Interviewer: The target is small ribosomal subunit protein uS10 from Cytophaga hutchinsonii.

Target sequence: MNQKIRIKLKSYDHNLVDKSSERIVRAVKATGAVVSGPIPLPTEKEIFTVLRSPHVNKKSRDQYQLCTYKRLVDIYSTSSKTVDALMKLELPSGVDVEIKV

Starting minibinder: PEELVDELERAVEEAESPAEALRIIREYAEELKKMPDDSESFRRALARMLRLKIRYQRRLQEEEANQ

A model of the two together, with the target as the first chain:
């Protein structure tokens, strides 16, 4: 049966998300588990418009873009050794983690 | 296995610090390792425990940043 744990990592910093996803894959593979990923998911982009000129210039707007980089890691055939590997991992505070089973 | 995590969730709620919560989580992880690992219940328990670890690890990081 296709039984898996899906871990989705998100960050505004692509270096953090890449390094974190690679660390997870490396640690879990060392336990003998089957791992798929890291798979890049489409980047989420948000656009903000800010009017901050003290000399009001309504002809132009300052626009800022916030990118959320996403990576997906699937872990198959988990074991007690996988528990150890996952519990020893430390992830930086700039990475958001979602876990689904 | 999920009953183990139910107990863990109650125990960490009573913890006085994120560091204590992480110690408790580690102790329960050792118990999880002793359980049969071929079930959906095991995977759900592991996922729940990992979510707790991440939550309290974040709180510990926040405490250290505020020192």
């Amino acid at each position: 049966m296709n039984q898996k744990i899906r871990i989705k990592l998100k960050s505004y910093d692509h270096n953090l998300v890449d390094k974190s996803s690679e660390r997870i894959v490396r640690a879990v593979k060392a336990t003998g588990a089957v791992v798929s990923g890291p798979i890049p998911l489409p980047t989420e982009k948000e656009i903000f418009t800010v009017l901050r000129s003290p000399h009001v210039n309504k002809k132009s707007r300052d626009q800022y873009q916030l990118c959320t980089y996403k990576r997906l890691v699937d872990i198959y055939s988990t074991s007690s050794k996988t528990v150890d590997a996952l519990m020893k991992l430390e992830l930086p505070s700039g990475v958001d983690v979602e876990i689904k089973v | 296995p999920e009953e183990l995590v139910d107990e863990l969730e109650r125990a960490v709620e009573e913890a006085e610090s994120p560091a204590e919560a992480l110690r408790i989580i580690r102790e329960y992880a050792e118990e999880l390792k002793k359980m049969p690992d071929d079930s959906e219940s095991f995977r759900r328990a592991l996922a729940r425990m990992l979510r707790l670890k991440i939550r309290y690890q974040r709180r510990l990081q926040e405490e250290e940043a505020n020192q």

Designer: All structures and binding effects here are computed, not measured.

Interviewer: The first step is L50F in helix 3, where the binder's Leu50 rests against the target's Leu86 and Ile99. Does the binder become less sticky?

Designer: No, it is predicted to be slightly stickier, and this becomes the baseline. Phe50 keeps both contacts and adds target Ile7, so the ring probably fills this hydrophobic patch more fully.

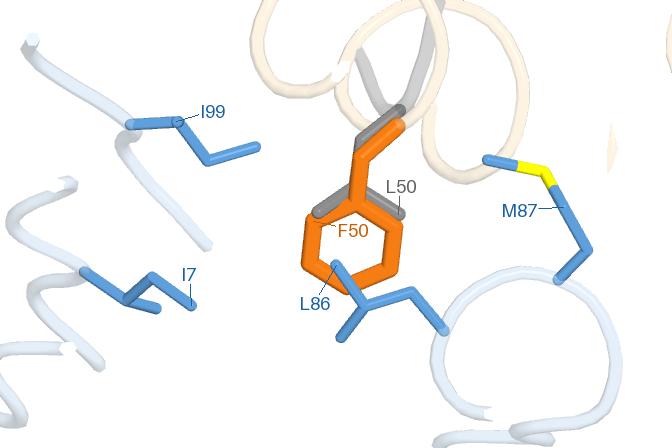
L50F beside Ile7, Leu86 and Ile99, with the old side chain gray, the new one orange and target residues blue. Dashes in these pictures mark polar contacts in a single prediction; only those that persist from model to model count as bonds in the text.

Interviewer: In helix 2, Leu32 touches target Val83, while Lys33 meets Ser80 and Val83 and forms a salt bridge with Asp84. Would you expect L32Y with K33Q to loosen the hold?

Designer: Yes, the modelled hold loosens, so the baseline stays. Both new side chains keep the same neighbours, but neutral Gln33 loses the salt bridge. That may be the cost, though tyrosine's bulk could contribute.

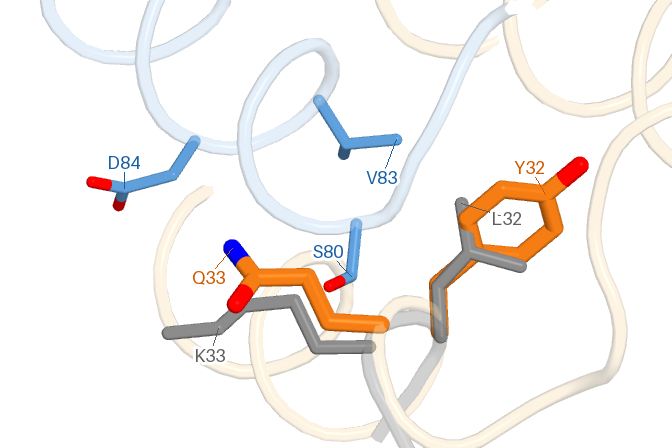
K33Q and L32Y beside target Ser80, Val83 and Asp84.

Interviewer: Arg44 lies against target Val101, and Arg51 hydrogen-bonds to the backbone of target Ile99. Is the effect of R44F with R51W positive, negative or null?

Designer: Negative for predicted affinity, so neither is kept. The rings touch the same residues, but that hydrogen bond disappears, as do two from binder Gln57. Nonpolar contact seems a poor substitute.

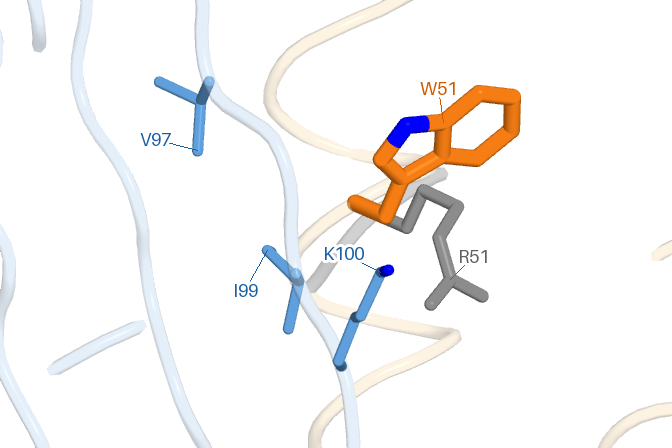
R51W beside target Val97, Ile99 and Lys100.

Interviewer: Besides Arg51's bond to Ile99, the target backbone takes bonds from Gln57 at Leu89 and Leu91, and from Arg58 at Leu91, Pro92 and Val95. Tighter or looser after R51F, Q57R and R58L?

Designer: Looser, by prediction, and the baseline stands. Phe51 only grazes the target, Leu58 touches its Ser93, and Arg57 pairs with its Glu90. The new salt bridge apparently cannot repay the lost backbone bonds.

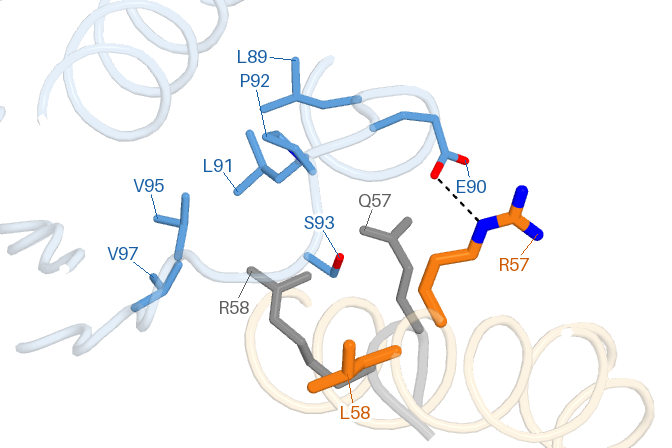
R58L and Q57R along target Leu89 to Ser93 and Val95.

Interviewer: What happens to affinity when Q57K and R58W replace those same backbone-bonding residues?

Designer: Computed affinity falls, so both are dropped. Lys57 forms a salt bridge with target Glu90 and Trp58 leans on Ser93, but neither bonds to the backbone. With Arg51 unchanged, this suggests that the bonds from positions 57 and 58 matter in themselves.

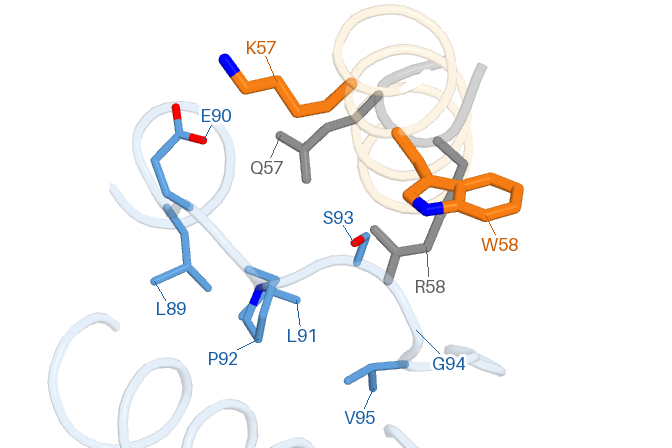
R58W and Q57K along target Leu89 to Val95.

Interviewer: Ala29 skims target Val83 and Met87, and Lys33 pairs with Asp84. Lys53 touches target Leu86 and Met87 and bonds to Leu89's backbone. With A29V, K33R and K53V, is the binder less sticky?

Designer: Yes, far less in the prediction, and none is kept. Val29 reaches Met87 and Arg33 preserves the salt bridge, but Val53 retains only Met87. Its lost backbone bond is a plausible cause, though the mutations are not separated.

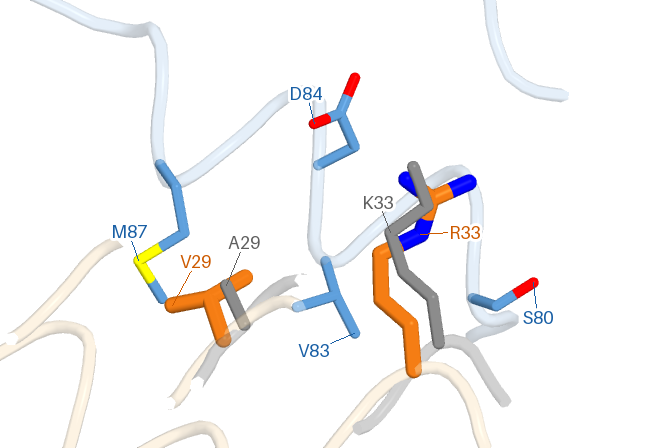
K33R and A29V beside target Ser80, Val83, Asp84 and Met87.

Interviewer: The binder's loop residue Asp37 touches target Ser79 and bonds to Ser80's backbone. Glu40 brushes target Gln3, while Arg43 bonds to Gln3 and touches Lys4 and Ile5. Would D37S, E40L and R43L loosen the hold?

Designer: No, they are expected to tighten it, and all three join Phe50 in the baseline. Ser37 keeps Ser79, Leu40 settles against Gln3, and Leu43 meets target Gln3, Ile5 and Thr78. Nonpolar packing may suit this patch better than charged side chains.

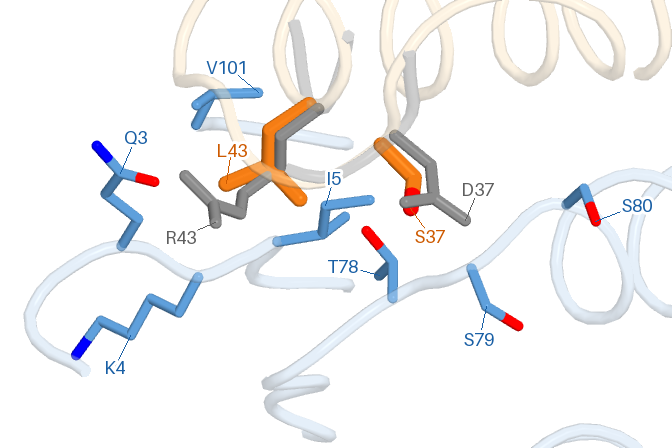
R43L and D37S near target Gln3, Ile5, Thr78, Ser79 and Ser80.

Interviewer: Met49 rests on target Met87, and Arg58 now touches target Ser93 and bonds to Val95's backbone. Is M49S with R58N positive, negative or null?

Designer: Strongly negative for modelled affinity, so the baseline stays. Asn58 keeps the Val95 bond but loses Ser93, and Ser49 scarcely reaches Met87. The shorter side chains probably give up too much packing.

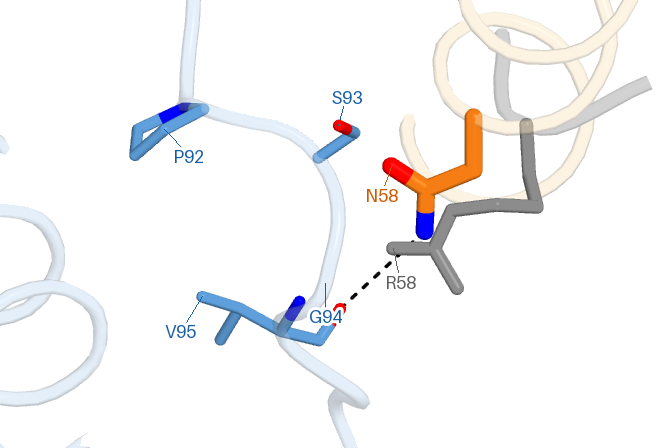
R58N beside target Pro92 to Val95.

Interviewer: Leu40 and Leu43 cover the area around target Gln3, and Phe50 meets target Ile7, Leu86 and Ile99. Tighter or looser after the reversions L40E, L43R and F50L?

Designer: Predicted binding is looser, so they are discarded. Glu40 has no lasting contact, Arg43 loses target Thr78 while bonding to Asn2's backbone, and Leu50 trades Ile7 for Met87. This supports the larger ring and the two leucines as a group.

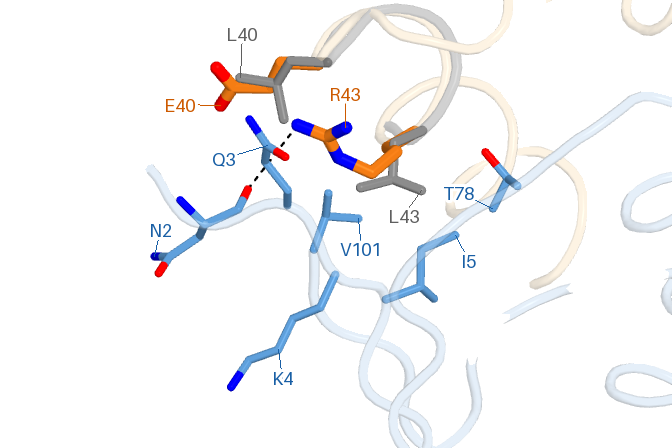
L43R and L40E near target Asn2, Gln3, Ile5 and Thr78.

Interviewer: Phe42 touches target Val83, and Lys53 spans target Leu86, Met87 and Leu89. What happens to affinity with F42D and K53M?

Designer: It is computed to fall, and neither carries forward. Asp42 leaves Val83 and only skims target Thr78, while Met53 keeps just Met87. Placing a charge near a hydrophobic patch and losing the Leu89 bond could both hurt.

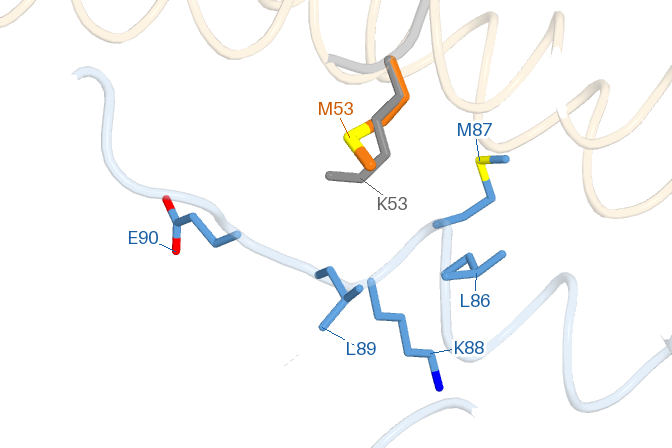
K53M beside target Leu86 to Glu90.

Interviewer: Leu40 meets target Gln3, Met49 meets Met87, and Arg58 meets Ser93 and Val95. Do L40Y, M49T and R58T make the binder less sticky?

Designer: Yes, less sticky as modelled, leaving the baseline unchanged. Tyr40 shifts to target Val101 and Thr49 still touches Met87, but Thr58 has no stable partner. It is probably too short to reach.

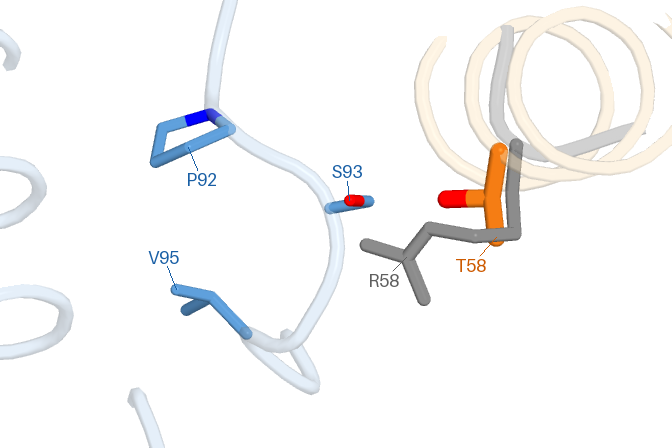
R58T beside target Pro92, Ser93 and Val95.

Interviewer: Lys33 pairs with target Asp84, Leu43 covers Gln3, Ile5 and Thr78, and Ala47 lightly touches Ile5, Ile99 and Val101. Would you expect K33H, L43H and A47F to loosen the hold?

Designer: Yes, the predicted hold loosens greatly, so all are dropped. His43 bonds to target Gln3, Ile75 and Thr78, and Phe47 reaches a patch including target Ile5, Ile7 and Leu86, but His33 loses the salt bridge. The added contacts do not explain the drop; the lost charge pair or crowding by the ring might.

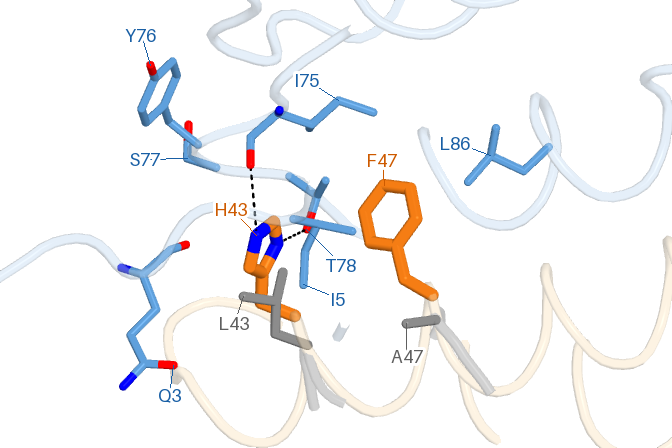
L43H and A47F among target Gln3, Ile5, Ile75, Thr78 and Leu86.

Interviewer: Binder Glu27 has no regular target partner, and Leu43 sits against Gln3, Ile5 and Thr78. Is E27R with L43K positive, negative or null?

Designer: About null in the prediction, so the baseline stays. Arg27 also finds no partner. Lys43 keeps leucine's contacts and bonds to the target backbone at Gln3 and Tyr76. Its long carbon chain may stand in for leucine, so charge seems tolerable here.

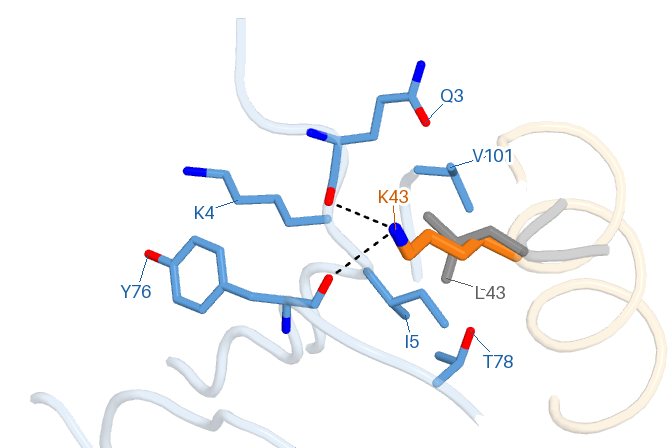
L43K beside target Gln3, Ile5, Tyr76 and Thr78.

Interviewer: Lys53 touches target Leu86 and Met87 and bonds to Leu89, while Arg58 touches target Ser93 and bonds to Val95. Tighter or looser after K53W and R58Y?

Designer: Tighter, as predicted, and both enter the baseline. Trp53 lies on target Met87 and Lys88 and keeps the Leu89 backbone bond. Tyr58 covers target Leu91, Pro92 and Ser93 and bonds to the backbone at Pro92 and Val95. These rings probably help by adding surface while still donating hydrogen bonds, though neither is tested alone.

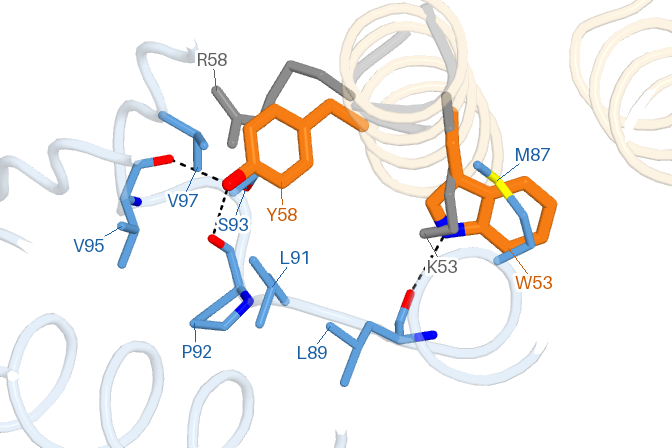
R58Y and K53W beside target Met87, Leu89, Pro92, Ser93 and Val95.

Interviewer: Which design is best overall?

Designer: The one carrying D37S, E40L, R43L, L50F, K53W and R58Y. It is predicted to bind far better than the start, with a confidently modelled interface.

Final sequence: PEELVDELERAVEEAESPAEALRIIREYAEELKKMPSDSLSFLRALARMFRLWIRYQYRLQEEEANQ

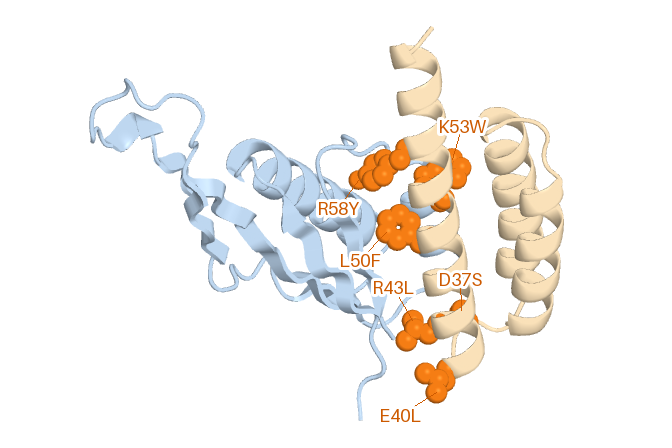
The final complex, with the target pale blue, the binder pale orange and the mutated side chains as orange spheres.

Interviewer: What does this target want from a binder?

Designer: The predictions favor hydrophobic packing combined with hydrogen bonds to the target's backbone. Phe50, the only mutation isolated, slightly improves on leucine against target Ile7, Leu86 and Ile99. Leu40 with leucine or lysine at 43 suits the area around target Gln3, Met49 covers target Met87, and a positive charge at 33 complements target Asp84.

Binder positions 51, 53, 57 and 58 appear to need donors that reach the target backbone between Leu89 and Ile99, as arginine, tryptophan, glutamine and tyrosine respectively do. The predictions disfavor designs that trade those bonds for packing alone or a Glu90 salt bridge, shorten residues 49 or 58, or put aspartate at 42.